A nanobody against precorrin-2 dehydrogenase

The surface covered by this nanobody was a largely helical stretch near the C-terminal end of precorrin-2 dehydrogenase from Candidatus Hakubella thermalkaliphila, where hydrophobic side chains lay among charged ones. None of these binders was made or tested, so every structure and outcome is a computed prediction.

The target sequence: MAQRKVEGLVEGQASVTVISPSITRVLDALGAQGLIRIIRREYRQGDLEGAFLVISATDDEEINQAVFAEASEKGILVNVVDQPELCNFIVPSVVRRGDLVISTSTSGKCPALAKRVRKQIEKQYGLEYQEYLLLLSQAREKIKARYKTEQERGKALARVLAGIERRSDYLWEGIAASFCKSI

The starting nanobody: QVQLQESGGGLVQAGGSLRLSCAASGRDVITVVMGWFRQAPGKEREFVTAISLSGAITNYADSVKGRFTISRDNAKNTAYLQMNSLKPEDTAVYYCAGLAVSYEDFDNPPVYWGQGTQVTVSS

Co-folded model of the target and the binder:
Amino acid sequence: MAQRKVEGLVEGQASVTVISPSITRVLDALGAQGLIRIIRREYRQGDLEGAFLVISATDDEEINQAVFAEASEKGILVNVVDQPELCNFIVPSVVRRGDLVISTSTSGKCPALAKRVRKQIEKQYGLEYQEYLLLLSQAREKIKARYKTEQERGKALARVLAGIERRSDYLWEGIAASFCKSI
Amino acid sequence: QVQLQESGGGLVQAGGSLRLSCAASGRDVITVVMGWFRQAPGKEREFVTAISLSGAITNYADSVKGRFTISRDNAKNTAYLQMNSLKPEDTAVYYCAGLAVSYEDFDNPPVYWGQGTQVTVSS
Repeated sequence: MAQRKVEGLVEGQASVTVISPSITRVLDALGAQGLIRIIRREYRQGDLEGAFLVISATDDEEINQAVFAEASEKGILVNVVDQPELCNFIVPSVVRRGDLVISTSTSGKCPALAKRVRKQIEKQYGLEYQEYLLLLSQAREKIKARYKTEQERGKALARVLAGIERRSDYLWEGIAASFCKSI
Repeated sequence: QVQLQESGGGLVQAGGSLRLSCAASGRDVITVVMGWFRQAPGKEREFVTAISLSGAITNYADSVKGRFTISRDNAKNTAYLQMNSLKPEDTAVYYCAGLAVSYEDFDNPPVYWGQGTQVTVSS
């Protein structure tokens, strides 16, 4: 569980420190690459100094409570996994397609429902949306350079979105195959 | 109108390396796929590799997997082909190709071709 949280933070370019007596092979590799800082020991009072947020993902209730107490005292955002009463923020279920981020939350009421909804969204919004978003971003810059008014820019962007929607039922492999067969 | 210009071809000994570049120019178009094809004398033009707009999706012909690497720099509208461990069988004219869309026409985006650059690998 902690490994997935760390991977998400590294993708977001966060400065990540992992404090644990035991470290997964993936986390150890990230530390060796300099992508995260690893402290191989148990949590101690004062470890949160300078942190913006903390996630406590241990099976040790005493450690989780100590982390929550220090974070609360210092005004640090804290989430203790599976213990909503020891959280002052909620981590939503997230789907990522490059810079497209879709999050779902039940505000802690039913995490299983949020997970099921996330999985449905993953099926509906495939990896091709990473390419579509970058295309839209580049098209938007060209539209801004060409048109002066917000109304004109809005009309031009709507045409681009409509074009992408007409192609929303195909996979990137179809685009690549068409490219290969243009010979 | 999109224009593609290859550079970086030349003569190299077997086992050597070359880096090809393909610069795309033109207004109001976005090259959503860029790639390389090659044609050896007496053979049909064949696919070598392609890369998506984000760079996250790449495709390689089996004959070049592990030896060739495609990349792109969207700020420069340029694709690169790093060719390592070159073999005499890699001797060909290498053509850059791009699938380009404009914000005026998304349904049938044209493929644009460069003029080609010669790569010769001597034994």

Numbering ran sequentially along each chain, without an antibody scheme. At the start, the binder's first loop, CDR1, lay along the target helix bearing L135 and K142, and CDR2 met target E131. CDR3 reached target R146 and R166, while the framework covered target F179, C180 and I183. Each candidate was built on the current lead, the best design so far, and compared with it.

The first candidate combined V29Q in CDR1 with A56F in CDR2, and its predicted grip neither tightened nor loosened. Position 29 only grazed target K142 with either side chain. The phenylalanine rested on target L127, whereas alanine had brushed Q130 and E131. That new contact brought no evident net benefit, and the starting design stayed.

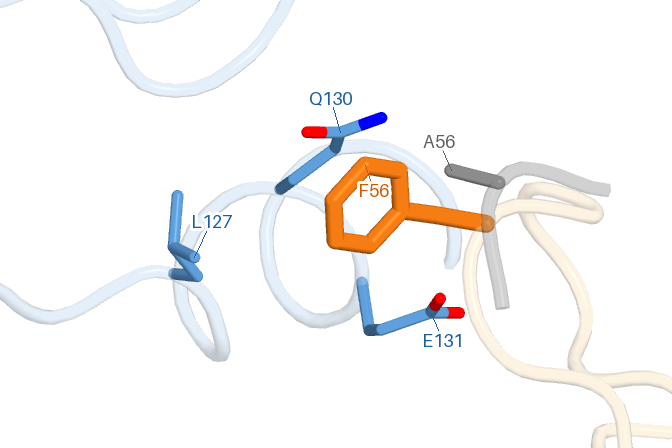
A56F beside target L127, Q130 and E131, with the old side chain gray, the new one orange and target residues blue. In every panel, a dashed line is a polar contact in that particular model; the text goes by what most predictions agree on, which may be fewer bonds.

Once S54P was introduced in CDR2, the modelled interaction weakened sharply. Serine had hydrogen-bonded to target Q130 and E131, reaching E131 through its backbone as well. The variant could not be placed reliably. Proline has neither a hydroxyl nor a backbone NH, so it probably could not sustain that network.

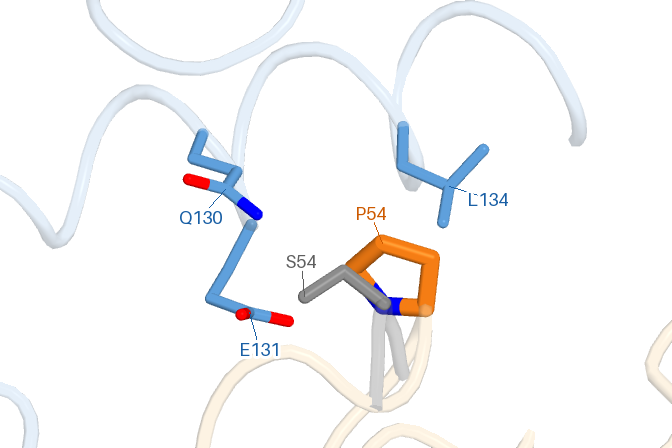
S54P laid onto the earlier design's pose, with target Q130, E131 and L134.

Predicted binding after Y103I in CDR3 was better than that of the current lead. Tyrosine had lain against target R146 and Y147, hydrogen-bonding to the arginine. Isoleucine instead settled against target A139, K142 and I143, suggesting that a compact aliphatic group suited this helical face. Although the binder lost contacts with target R167 and S182 elsewhere, Y103I was carried forward.

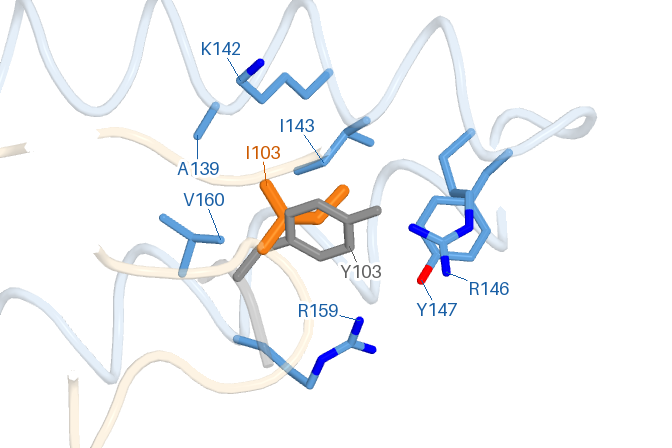
Y103I among target residues including A139, K142, I143, R146 and Y147.

With L53I and G55L in CDR2, the modelled complex seemed more loosely bound. Binder L53 had touched target L134, L135 and Q138 and made a backbone hydrogen bond to E131. Isoleucine stayed on that helix but lost the bond and the Q138 contact. Position 55 had no lasting contact either way, although replacing glycine could have strained the loop. The two effects could not be separated, and neither substitution was kept.

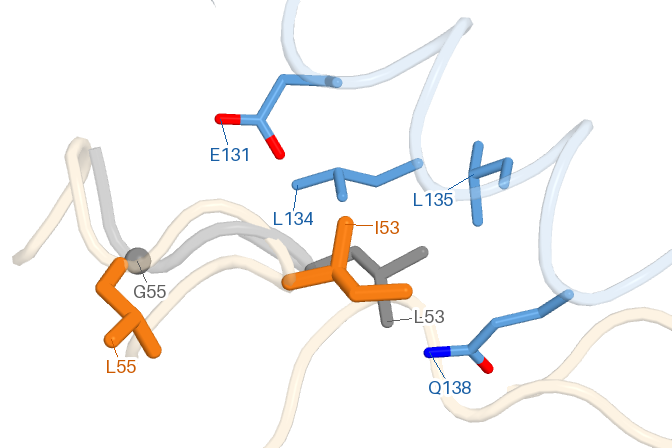
L53I and G55L with target E131, L134, L135 and Q138.

The predicted grip of the candidate carrying S54T in CDR2 and F106V in CDR3 tightened. Threonine preserved serine's hydrogen bonds to target E131 and added packing against E131 and L134, plausibly through its extra methyl group. At position 106, phenylalanine had touched target L135, V160 and I164, while the smaller valine sat against V160 and G163. Either change could have helped, and both entered the current lead.

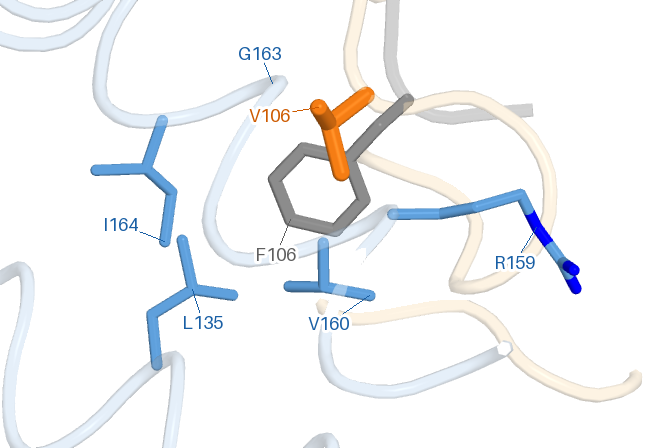
F106V with target L135, R159, V160, G163 and I164.

Once V33P in CDR1 and I103Y in CDR3 were introduced, the computed interaction weakened greatly. Binder V33 had covered target I175 and F179, and binder I103 had lain against target A139, K142, I143 and R146. No dependable arrangement emerged for the variant. Tyrosine had been the poorer choice earlier but had still allowed docking, so proline may have done further damage by distorting the backbone.

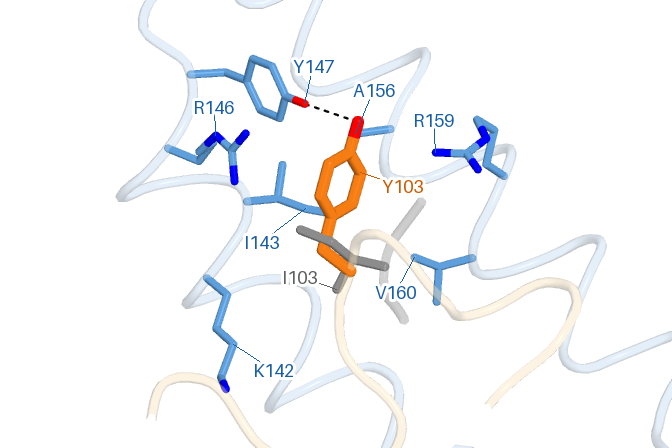
I103Y among target residues including K142, I143, R146, Y147 and V160.

Binding after V111T in CDR3 was predicted to be worse than that of the current lead. Valine had rested on target F179, whereas the similarly sized but polar threonine touched and hydrogen-bonded to target S182. The whole binder shifted. Despite new contacts with target W172 and Q130, binder D28 lost its salt bridge to target R146, and binder I30 left target L135 and Q138. The gains apparently did not repay those losses.

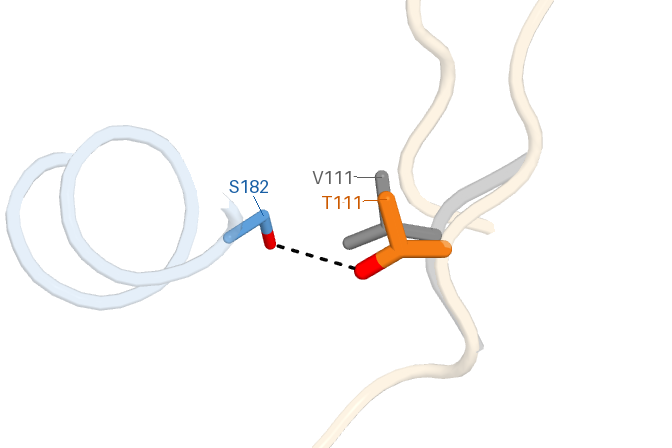
V111T beside target S182, with the old binder laid onto the new pose.

With P110Y in CDR3, the computed complex seemed more tightly bound. Neither residue touched the target consistently, so direct contacts did not explain the gain. Elsewhere, binder N59 acquired a hydrogen bond to the backbone of target A176, and binder E104 leaned on target R146. Less favorably, binder R27 approached that same arginine and binder R45 left target I183. Replacing proline may have let the loop settle differently, and P110Y was retained.

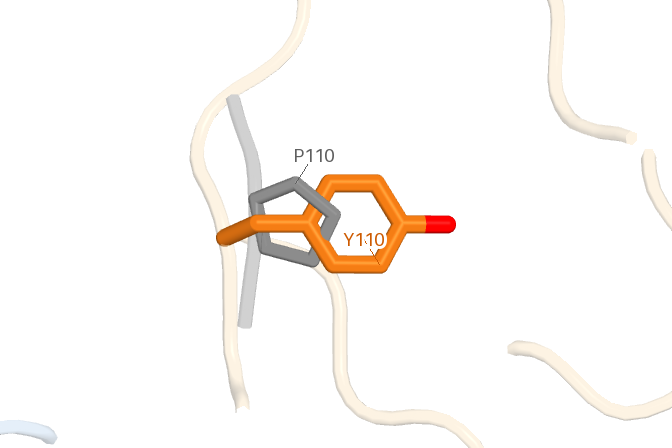
P110Y, with no target residue close enough to be drawn.

The expected grip of the A97S candidate was about unchanged. At the base of CDR3, alanine had only skimmed target F179, and serine met it more fully. Either small side chain seemed acceptable there, and the current lead kept its alanine.

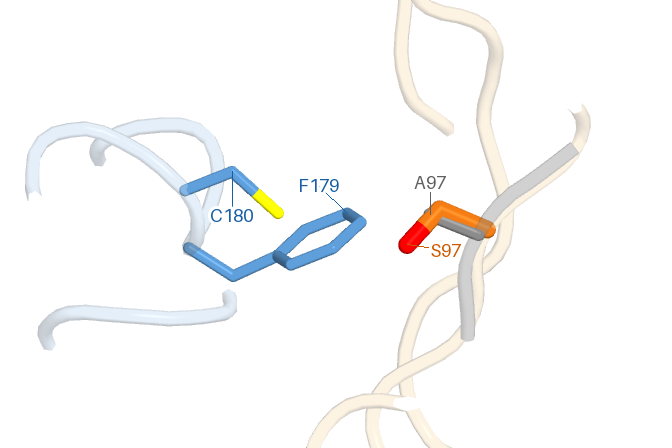
A97S with target F179 and C180.

Once I103D was introduced in CDR3, the predicted interaction weakened severely. Isoleucine had nestled among target A139, K142, I143 and V160, and the aspartate variant found no convincing placement. Stripping water from a carboxylate in this largely nonpolar patch was probably too costly, even with a lysine nearby.

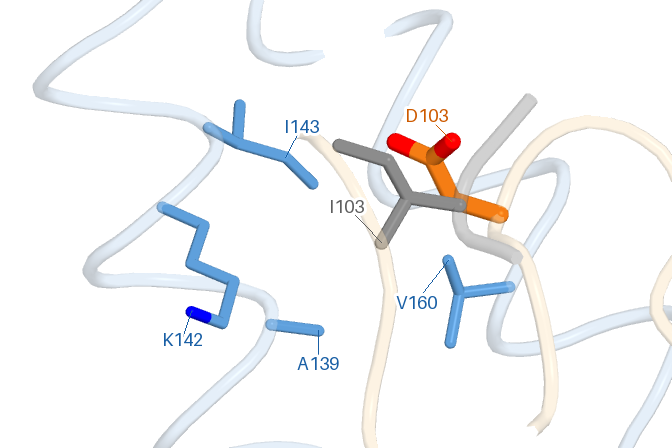
I103D with target A139, K142, I143 and V160.

Modelled binding after I30V in CDR1 and S52D in CDR2 was far worse than that of the current lead. Binder I30 had spanned target L135, Q138, A139 and K142, while binder S52 had hydrogen-bonded to target E131. The variant's position was too uncertain to assign contacts. Valine might have packed less fully, and aspartate might have repelled the glutamate, but neither was tried alone.

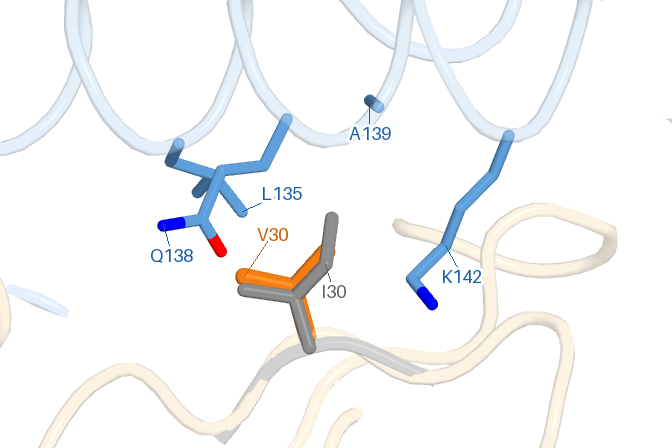
I30V laid onto the earlier design's pose, with target L135, Q138, A139 and K142.

With V29L in CDR1 and L53G in CDR2, the predicted complex seemed much more loosely bound. Position 29 went from grazing target K142 to forming a backbone hydrogen bond with it. Glycine kept the backbone bond to target E131 but gave up leucine's packing on L134, L135 and Q138. That missing side chain was the likelier cause, although the pairing left room for doubt.

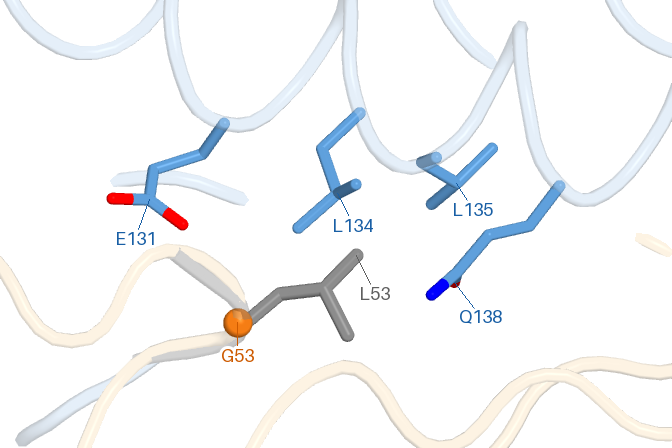
L53G with target E131, L134, L135 and Q138.

The computed grip of the P109R candidate loosened. This CDR3 proline had lain against target Y170 and L171. Arginine kept only Y170 of the two and brought a positive charge close to target R167. Reduced packing and repulsion could both have contributed.

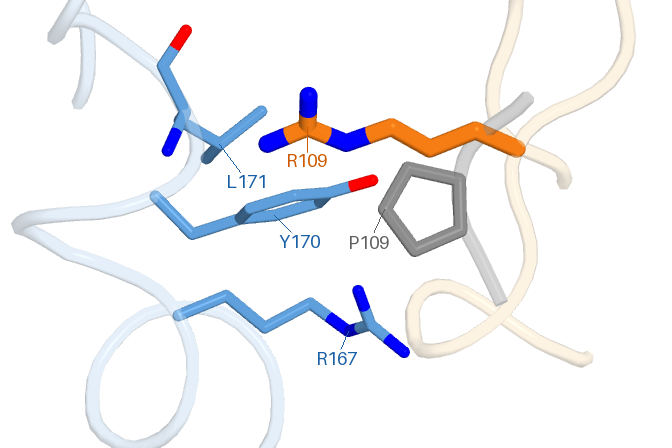
P109R with target R167, Y170 and L171.

Once V106F was introduced in CDR3, the modelled interaction weakened. Valine had fitted against target V160, G163 and I164. Phenylalanine exchanged G163 for target L135, and neighbouring binder D107 lost its backbone hydrogen bond to target R167. Because binder T54 remained, this reversal showed that valine mattered in its own right, perhaps by letting the loop sit closer to the helix.

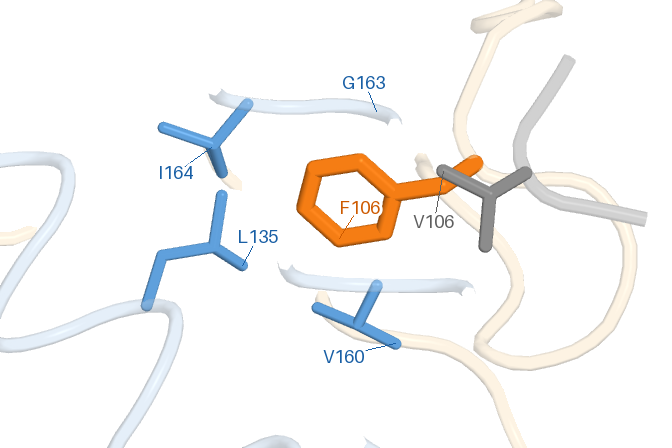
V106F with target L135, V160, G163 and I164.

Predicted binding after D28Q in CDR1 fell below that of the current lead. Aspartate had formed a salt bridge with target R146. Glutamine still touched and hydrogen-bonded to that arginine, but a neutral amide apparently could not replace the attraction between opposite charges.

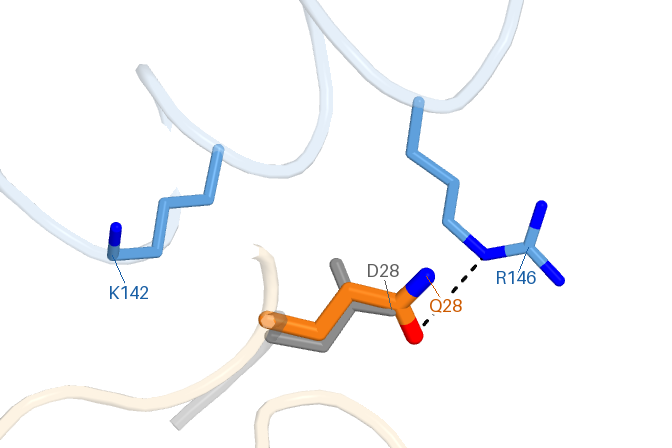
D28Q with target K142 and R146.

With P109V in CDR3, the modelled complex seemed less tightly bound. Like arginine, valine kept proline's contact with target Y170 and lost L171. Since valine is uncharged, repulsion could not explain both results, which pointed to proline's fit or its restraint of the loop.

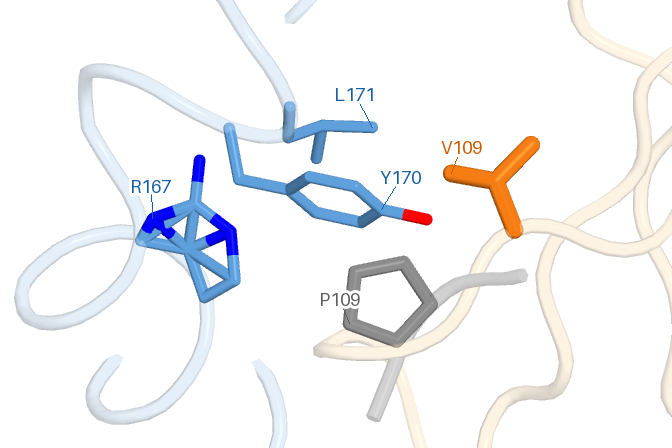
P109V with target R167, Y170 and L171.

The predicted grip of the L53Q candidate loosened greatly. In CDR2, glutamine preserved the backbone bond to target E131 and the contact with L134, but it lost target L135 and replaced packing on Q138 with a hydrogen bond. A polar contact seemed a poor substitute for leucine's hydrophobic coverage, and the leucine stayed.

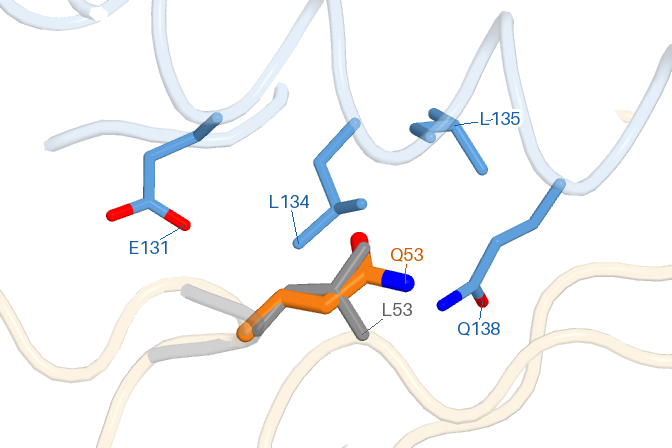
L53Q with target E131, L134, L135 and Q138.

The best design overall carried S54T, Y103I, F106V and P110Y. It was predicted to bind far better than the start, with moderate confidence in its modelled interface.

Its sequence: QVQLQESGGGLVQAGGSLRLSCAASGRDVITVVMGWFRQAPGKEREFVTAISLTGAITNYADSVKGRFTISRDNAKNTAYLQMNSLKPEDTAVYYCAGLAVSIEDVDNPYVYWGQGTQVTVSS

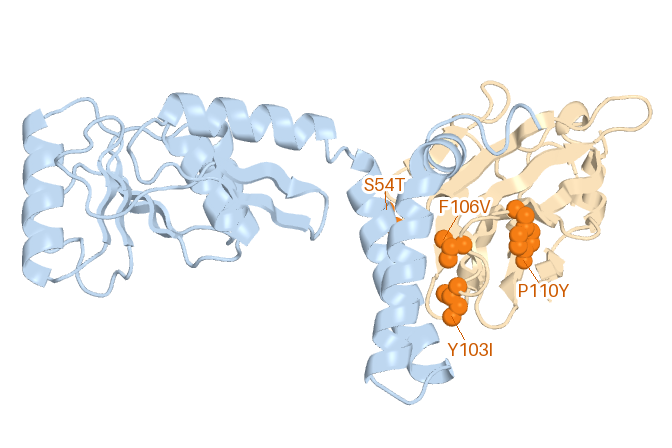
The whole final complex, with the target pale blue, the binder pale orange and the side chains that differ from the start as orange spheres.

Taken together, the predictions favored closely fitting aliphatic side chains on the target's helices: binder L53 on target L134, L135 and Q138, binder I103 by target A139 and I143, and binder V106 by target V160 and G163. They also favored binder P109 against target Y170 and L171, and binder V111 against target F179. Binder I30 and V33 supplied further packing, though neither was varied alone, and binder Y110 appeared to help indirectly.

Around that core, the predictions favored a negative charge at binder position 28 facing target R146 and, less certainly, small hydroxyl-bearing residues at binder positions 52 and 54 facing target E131. They argued against proline at 54, tyrosine or aspartate at 103, and phenylalanine at 106. They also discouraged trading hydrophobic packing at binder positions 53 or 111 for a new hydrogen bond.